# Designing a nanobody against a bacterial glutathione S-transferase N-terminal domain-containing protein

Target sequence: MRVTDYPPPSSSSAGRSDPTSKAPVARQQVELYVTSWCPYCRKAEDFFRARGIPFKSYDIEKDNEAATRKNQLDKEGGVPFAVINGLTIHGFNPEVYADALRDSENAKIP

Starting nanobody: QVQLVESGGGLVQAGDSLRLACAASGITETFAEMGWFRQAPGKEREYIARIGTETGETYYADSVKGRYTISRDNAKNTAYLQMNSLKPEDTANYYCAATQLKTRGGTYWYVFYWGQGTQVTVSS

Computed backbone of the complex, before any changes:
């Protein structure tokens, strides 16, 4: 059997309020979906931490609601999975992360 | 075409031991990790153990630490879960999982594969 993500919860449902910071719209809104043993997940967290950028990190091994949200957003599967100001980014790539932060800050794309 | 096949589940009595196996087939790349989840009736799934296939590093949930041991046979792409001092609260469907590290153009991610599960029932 081939799967792209964790098995779904037996009775999955939404019912969550907005998960991350209640930060002003003009600020960075960063969510990471990770596992507890994942070296590149740690590197992704360190990327934002080193830059002083607030982020929410969800351990999908322990948080079924977060696992469900990630399954809905991530068609390819795997971790780390980032949502930077609504932009989904599969995997860890520091240049792609930096571009996403700049694009969101500028809000120039049509 | 990657398939994970669990075996070794069954009905045992409290205090017994049981050994689960997870055999992988259809593999084009080696796994980074293999591990186990469980789901008891009416409960959410719980990630209970994993092992790095190259590093040998292990992780155990607090609920099973000291009683369960994960090991691997990389030549067979098989992980084993030795479960000792079983309790009725260990009754659950046990699922094998495996990860592959992927890379493309400076991007790194892990992909997950899951088995169908094997039932473990521990009677008092």
């Amino acid at each position: 059997m081939r799967v792209t993500d964790y098995p779904p919860p037996s009775s999955s449902s939404a019912g969550r309020s907005d998960p991350t910071s209640k930060a002003p719209v003009a600020r960075q809104q960063v969510e990471l979906y990770v596992t507890s043993w994942c070296p590149y997940c740690r590197k992704a967290e360190d990327f934002f931490r080193a830059r002083g950028i607030p982020f929410k990190s969800y351990d999908i091994e322990k948080d079924n609601e977060a696992a469900t949200r990630k399954n809905q957003l991530d068609k390819e599967g795997g971790v780390p999975f980032a949502v930077i100001n609504g932009l989904t980014i599969h995997g860890f790539n520091p240049e792609v992360y930096a571009d996403a932060l700049r694009d969101s800050e500028n809000a120039k794309i049509p | 075409q990657v398939q994970l096949v669990e075996s070794g589940g069954g009905l045992v009595q409290a205090g017994d031991s049981l050994r689960l196996a997870c055999a992988a087939s259809g593999i084009t790349e080696t796994f980074a990790e293999m591990g186990w989840f469980r789901q008891a009736p009416g409960k959410e799934r719980e990630y209970i153990a994993r092992i790095g296939t190259e590093t040998g590093e292990t992780y155990y949930a607090d609920s099973v630490k000291g009683r369960y041991t994960i090991s691997r046979d990389n030549a067979k792409n098989t992980a084993y879960l030795q479960m000792n001092s079983l309790k009725p609260e260990d009754t659950a469907n046990y699922y094998c999982a495996a990860t592959q590290l992927k890379t493309r153009g400076g991007t790194y991610w892990y992909v997950f594969y899951w088995g169908q599960g094997t039932q473990v029932t521990v009677s008092s």

The site centers on the target's Trp37, Cys38, Pro39 and Tyr40, alongside Val79 and the stretch from His90 to Asn93. The nanobody's CDR3 makes most of the starting contacts, while its CDR2 residue Arg50 reaches target Trp37 and Glu61. Numbering runs sequentially along each chain, without an antibody scheme.

All structures and effects here come from computational prediction, not measurement. Each design mutates the current lead, the best nanobody so far, and is compared with it.

## 1. Y108V/F112L

In CDR3, Tyr108 rests on target Tyr40 and pairs backbones with target Phe92, while Phe112 lies against target Thr35, Gly78 and Val79. Would Y108V/F112L bind better or worse?

Neither: predicted binding is about the same, and the starting design stays. Val108 keeps both interactions and Leu112 settles on target Trp37, so neither ring seems essential here.

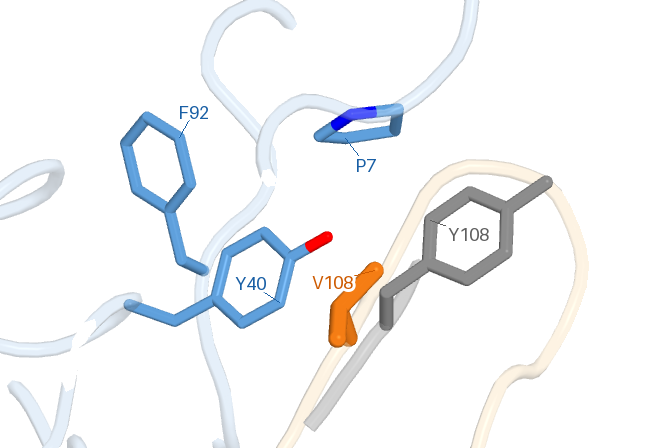
Y108V near target Tyr40 and Phe92, with the old binder overlaid on the new pose (old side chain gray, new orange, target blue). In every panel, a dashed line is a polar contact in that particular model; the discussion ignores those that don't recur across predictions.

## 2. E33Y

Glu33 in CDR1 only grazes target Trp37. Does E33Y do anything to binding?

Yes, it is predicted to strengthen it, and this design becomes the current lead. Tyr33 packs against target Trp37, probably because a ring covers the broad indole better than a carboxylate does.

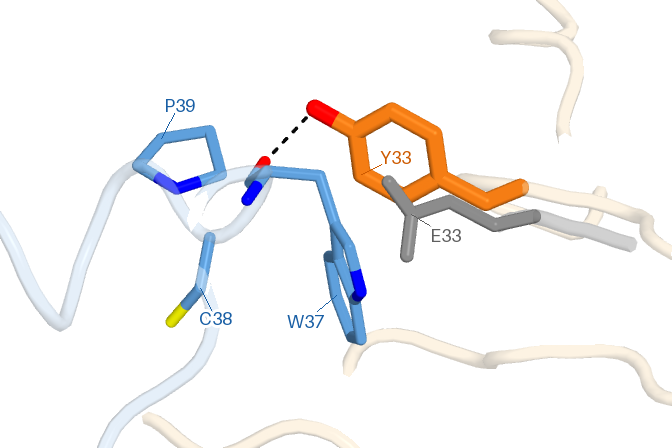
E33Y beside target Trp37, Cys38 and Pro39.

## 3. R104H/Y108L

CDR3's Arg104 has no consistent partner, while Tyr108 holds target Tyr40 and Phe92. What is the impact of R104H/Y108L?

Predicted binding strength falls sharply, and the lead stands. No reliable pose emerges, so contacts cannot explain the loss or assign it to either mutation.

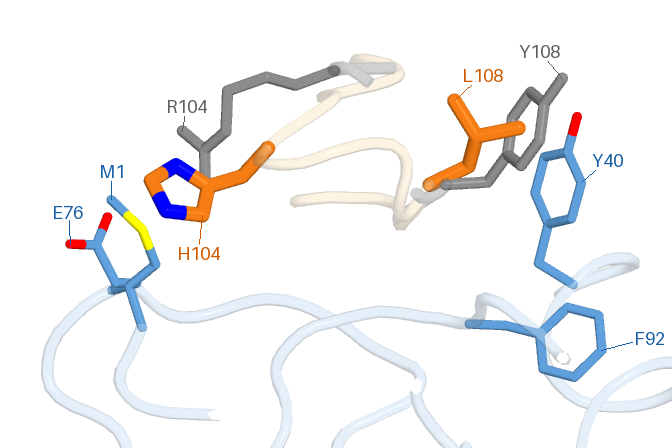
R104H/Y108L with target Tyr40, Glu76 and Phe92.

## 4. Y33L/G106L/Y110F

Tyr33 leans on target Trp37, and CDR3's Gly106 hydrogen-bonds through its backbone to target Asn93. Nearby, Tyr110 covers target Trp37 through Tyr40 and pairs backbones with target Val79. Would Y33L/G106L/Y110F bind better or worse?

Far worse, by prediction, so it is dropped. All three positions become more hydrophobic, but the pose is too uncertain to show which change matters.

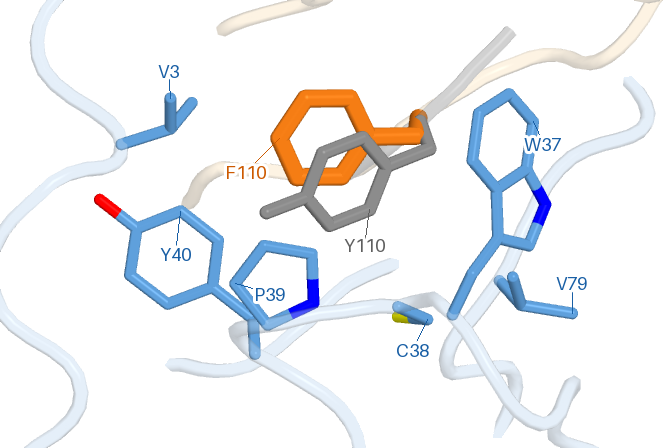
Y110F with target Trp37 through Tyr40 and Val79.

## 5. R50K/Y108L

Arg50 lies against target Trp37, and Tyr108 against target Tyr40. Does R50K/Y108L affect binding?

Yes, it is predicted to weaken it greatly, and the lead is unchanged. Again there is no trustworthy pose. Both Leu108 designs fare badly, which casts suspicion on leucine, though neither isolates it.

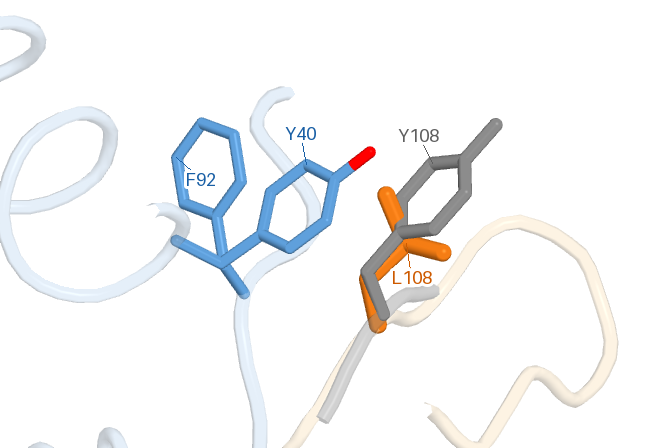
Y108L near target Tyr40 and Phe92.

## 6. Y33F/Y108G

Tyr33 and Tyr108 meet target Trp37 and Tyr40, respectively. What does Y33F/Y108G do to binding strength?

It decreases in the prediction, and the lead holds. Phe33 has no stable contact, and Gly108 keeps only the backbone bond to target Phe92. Losing packing on either target ring could be responsible.

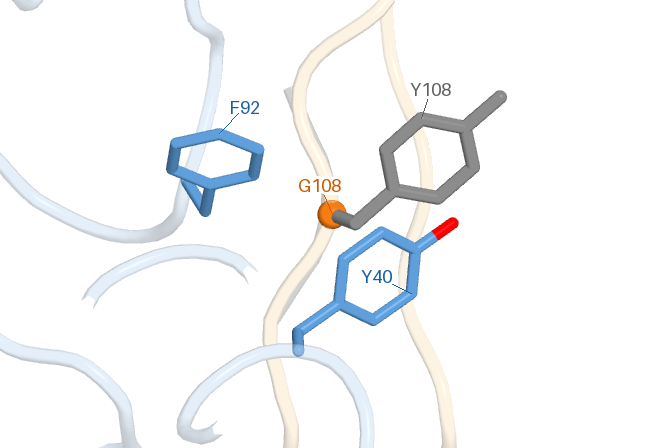
Y108G near target Tyr40 and Phe92.

## 7. G105S/Y108R/V111A

In CDR3, Gly105's backbone bonds to target Asn93, Tyr108 meets target Tyr40 and Phe92, and Val111 has no regular partner. Would G105S/Y108R/V111A bind better or worse?

Neither; the prediction is about level, and the lead stays. Ser105 and Arg108 preserve the old contacts, which may explain the tie. Arg108 adds a hydrogen bond to target Tyr40, Ala111 brushes target Gly78, and Phe112 reaches target Ile60, without net benefit.

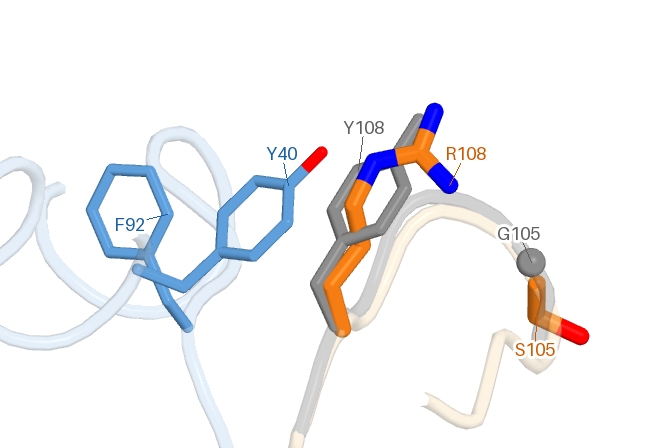
G105S/Y108R with target Tyr40 and Phe92.

## 8. Y33Q/G105Y/F112L

Tyr33 touches target Trp37, Gly105 bonds to target Asn93, and Phe112 sits on target Trp37, Gly78 and Val79. Does Y33Q/G105Y/F112L change binding?

Not really: it is predicted to be neutral and is not kept. Gln33 packs on target Trp37 and hydrogen-bonds to its backbone, perhaps offsetting Leu112's now glancing contacts. Tyr105 retains the backbone bond, which needs no particular side chain.

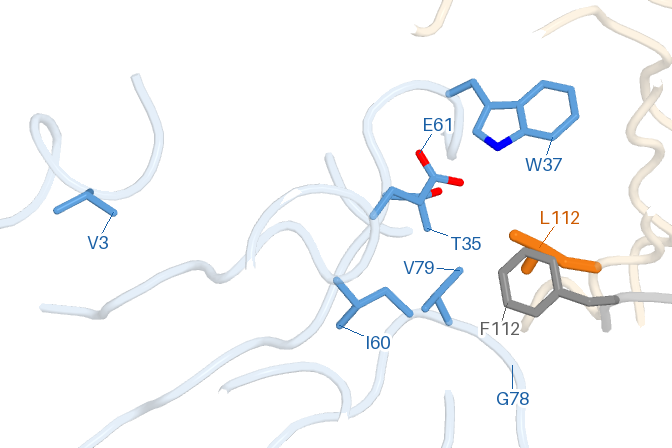
F112L among target Thr35, Trp37, Gly78 and Val79.

## 9. Y108N

Tyr108 offers its ring to target Tyr40 and its backbone to target Phe92. What is the impact of Y108N alone?

Predicted binding strength is essentially unaffected, so Tyr108 stays. Asn108 keeps both interactions, although Thr107 stops packing on target Asn93. An aromatic side chain appears optional here.

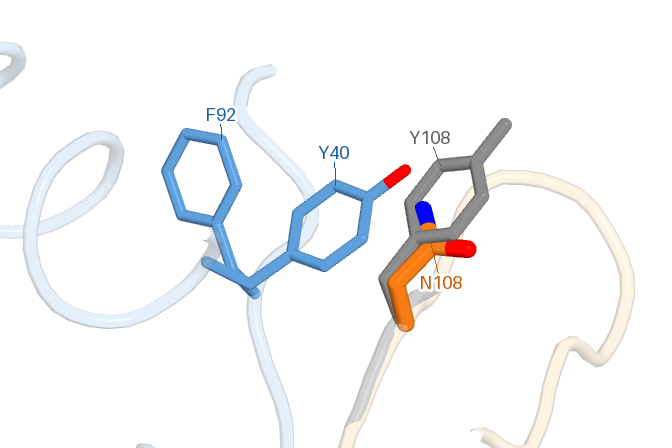
Y108N near target Tyr40 and Phe92.

## 10. R50F/G106D/Y110M

Arg50 contacts target Trp37, Gly106 bonds to target Asn93, and Tyr110 spans target Trp37 through Tyr40. Would R50F/G106D/Y110M bind better or worse?

Better, according to the prediction, making it the current lead. Phe50 packs on target Trp37, while Met110 covers target Cys38 through Tyr40 and keeps the backbone bond to target Val79. Asp106 only skims target Phe92 and Asn93, and Gly105 also loses its bond to the latter.

In the framework, Glu44 gains a salt bridge to target Lys62, and Arg45 meets target Glu61. These contacts or the new ring pairing may explain the gain, but no single mutation can be credited.

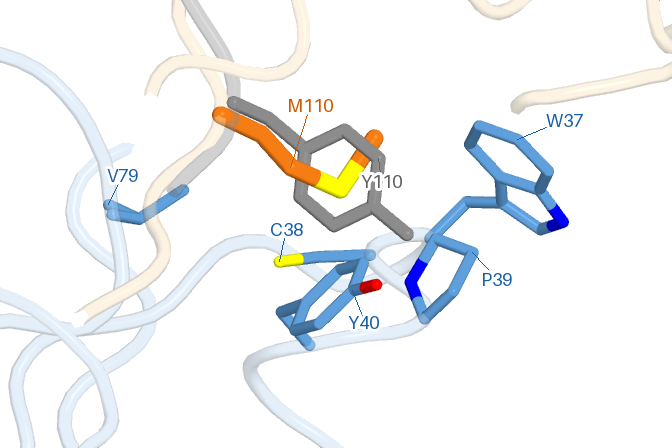
Y110M with target Trp37 through Tyr40 and Val79.

## 11. L101E/M110N

CDR3's Leu101 rests on target Tyr40, and Met110 on target Cys38 through Tyr40. Does L101E/M110N do anything to binding?

Yes, it strengthens predicted binding and becomes the current lead. Glu101 still packs on target Tyr40. Asn110 gives up target Pro39, keeps the other contacts and adds a hydrogen bond to target Tyr40's backbone, a plausible source of the gain. The pose also shifts, with framework Trp114 meeting target Glu61 as Arg45's packing and Tyr47's contacts there disappear.

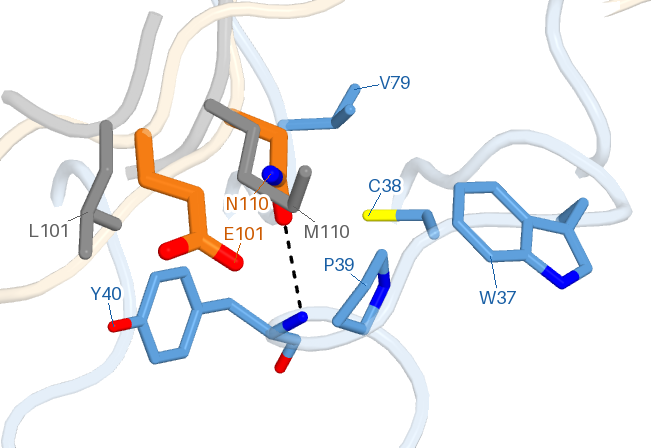
L101E/M110N with target Trp37 through Tyr40 and Val79.

## 12. W109S/N110M

CDR3's Trp109 packs against target His90, and Asn110 bonds to the backbones of target Tyr40 and Val79. How does W109S/N110M affect binding strength?

It drops steeply in the model, and the lead stands. The pose moves, Ser109 leaves target His90 for faint contacts around target Pro80, and Met110 lacks the bond to target Tyr40. Either loss could matter.

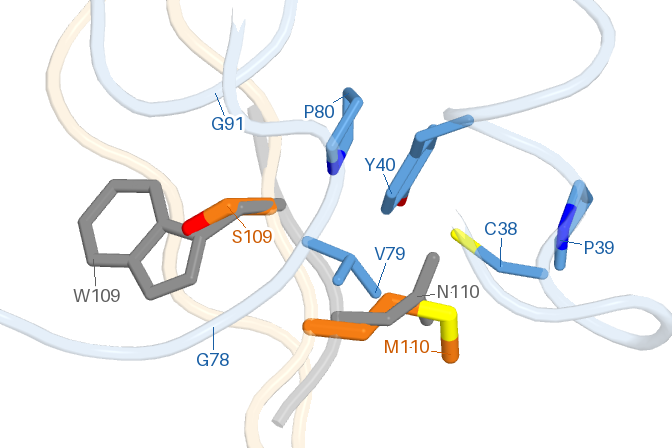
W109S/N110M with target Cys38 through Tyr40, Val79 and Pro80.

## 13. T99A/T107A/N110M

In CDR3, Thr99 grazes target Trp37, Thr107 touches target Gly91 and hydrogen-bonds to target Asn93, and Asn110 bonds to target Tyr40. Would T99A/T107A/N110M bind better or worse?

Much worse, as modelled, so it is discarded. Ala99 packs on target Trp37 and Ala107 on target Asn93, but the side-chain hydrogen bonds from 107 and 110 vanish. A new bond from Glu101 to target Tyr40 apparently cannot compensate.

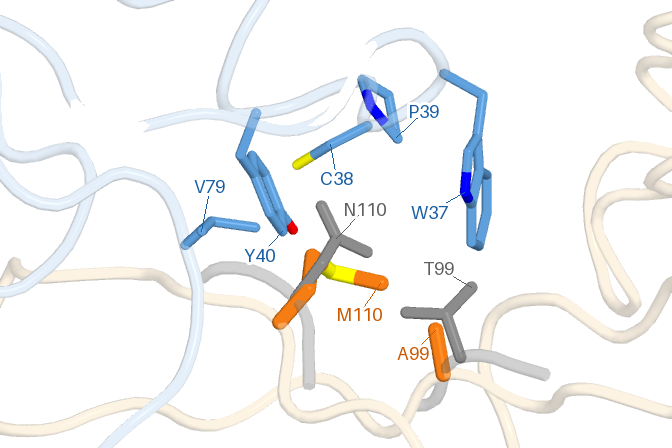
T99A/N110M with target Trp37 through Tyr40 and Val79.

## 14. E101F

Glu101 lies against target Tyr40. Does E101F affect binding?

Yes, predicted binding weakens greatly, and Glu101 stays. Phe101 touches target Pro39 and Tyr40, and Tyr33 reaches target Val3. However, the framework loses Arg45's salt bridge to target Glu61, Glu44's packing on target Lys62 and Tyr47's on target Trp37. The bulky ring may nudge the nanobody out of position.

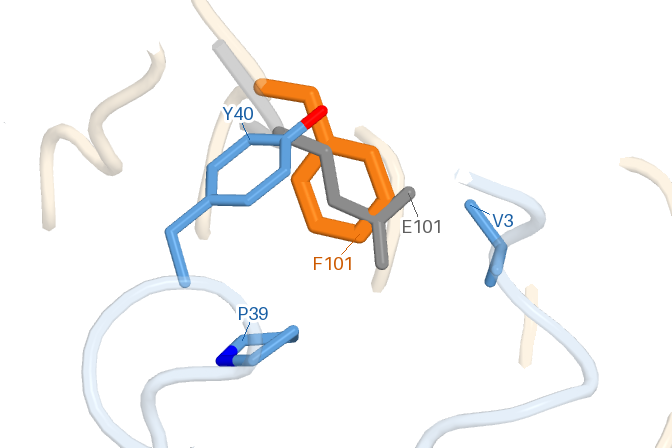
E101F near target Pro39 and Tyr40, with the old binder overlaid on the new pose.

## 15. E101F/F112T

Glu101 meets target Tyr40, while Phe112 nestles among target Trp37, Cys38 and Val79. What is the impact of E101F/F112T?

Computed binding strength decreases heavily, leaving the lead in place. Phe101 again covers target Pro39 and Tyr40, Arg45's salt bridge breaks, and Thr112 scarcely reaches target Trp37. Since E101F alone costs so much, the share due to F112T is unclear.

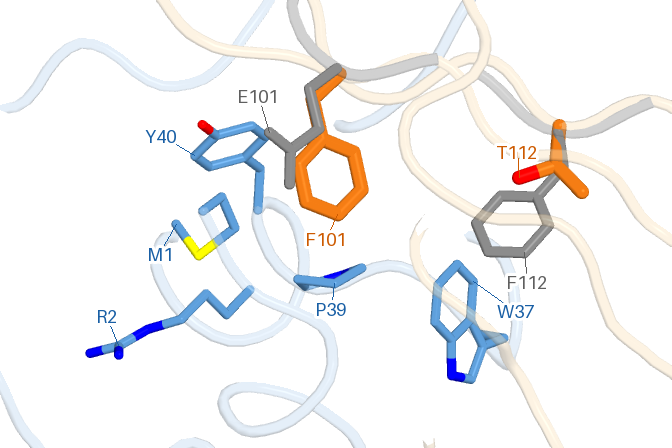
E101F/F112T near target Trp37, Pro39 and Tyr40, with the old binder overlaid on the new pose.

## 16. T99A/E101F

Thr99 brushes target Trp37, and Glu101 rests on target Tyr40. Would T99A/E101F bind better or worse?

It is expected to bind far worse and is set aside. Ala99 packs on target Trp37, but the same framework contacts disappear as with E101F alone, suggesting Phe101 is again the cause.

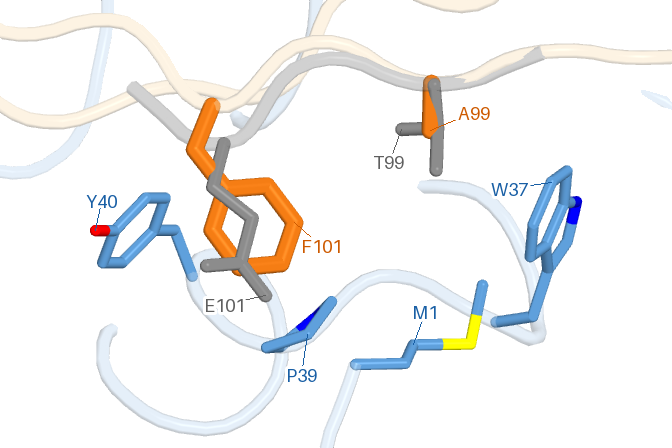
T99A/E101F near target Trp37, Pro39 and Tyr40, with the old binder overlaid on the new pose.

## 17. N110M

Asn110 packs on target Cys38 and Tyr40 and bonds to the backbones of target Tyr40 and Val79. Does N110M alone change binding?

Yes, it greatly weakens predicted binding, so Asn110 stays. Met110 keeps the packing and the bond to target Val79, but its side chain cannot replace the amide's bond to target Tyr40. The pose shifts, and Glu101 bonds to that tyrosine instead. With Glu101 present, the amide seems important, and its loss could account for designs 12 and 13.

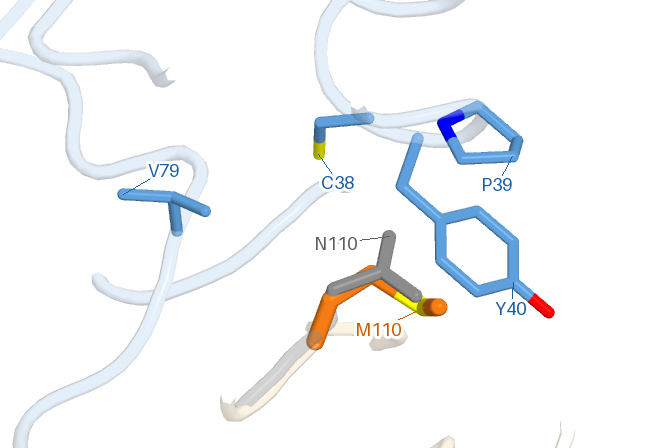
N110M with target Cys38 through Tyr40 and Val79.

## What this target wants

The best overall is design 11, carrying E33Y/R50F/L101E/G106D/Y110N and predicted to bind far better than the start.

Final nanobody: QVQLVESGGGLVQAGDSLRLACAASGITETFAYMGWFRQAPGKEREYIAFIGTETGETYYADSVKGRYTISRDNAKNTAYLQMNSLKPEDTANYYCAATQEKTRGDTYWNVFYWGQGTQVTVSS

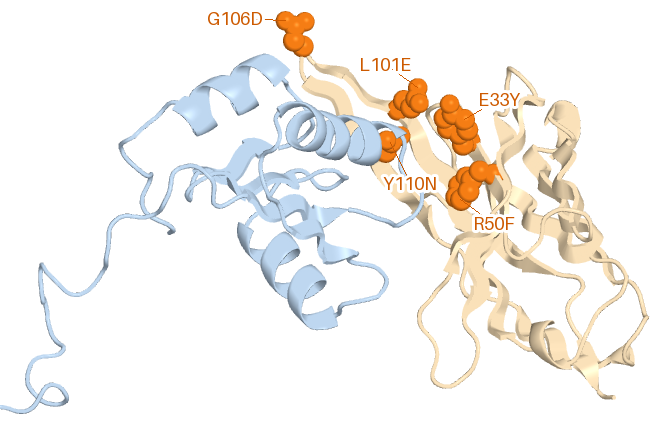
The final complex, with the target pale blue, the binder pale orange and side chains that differ from the start as orange spheres.

The predictions favor surrounding target Trp37 with aromatic side chains: the binder's Tyr33, Tyr47, Phe50, Tyr59 and Phe112. Of these, only Tyr33's benefit is shown in isolation. Beside target Tyr40, they favor polar residues, with Glu101 packing against it and Asn110 bonding to its backbone.

CDR3 backbone bonds from 108 to target Phe92 and from 110 to target Val79 persist through many substitutions. Position 108 accepts tyrosine or asparagine, and valine or arginine in combinations. The modelled interface also uses Trp109 on target His90, Thr107's hydroxyl at target Asn93, and salt bridges from Glu44, Arg45 and Arg104 to target Lys62, Glu61 and Glu76, respectively, though none is tested alone.

In the final design, the predictions argue most clearly against phenylalanine at 101 and methionine at 110. Less certainly, they discourage leucine or glycine at 108.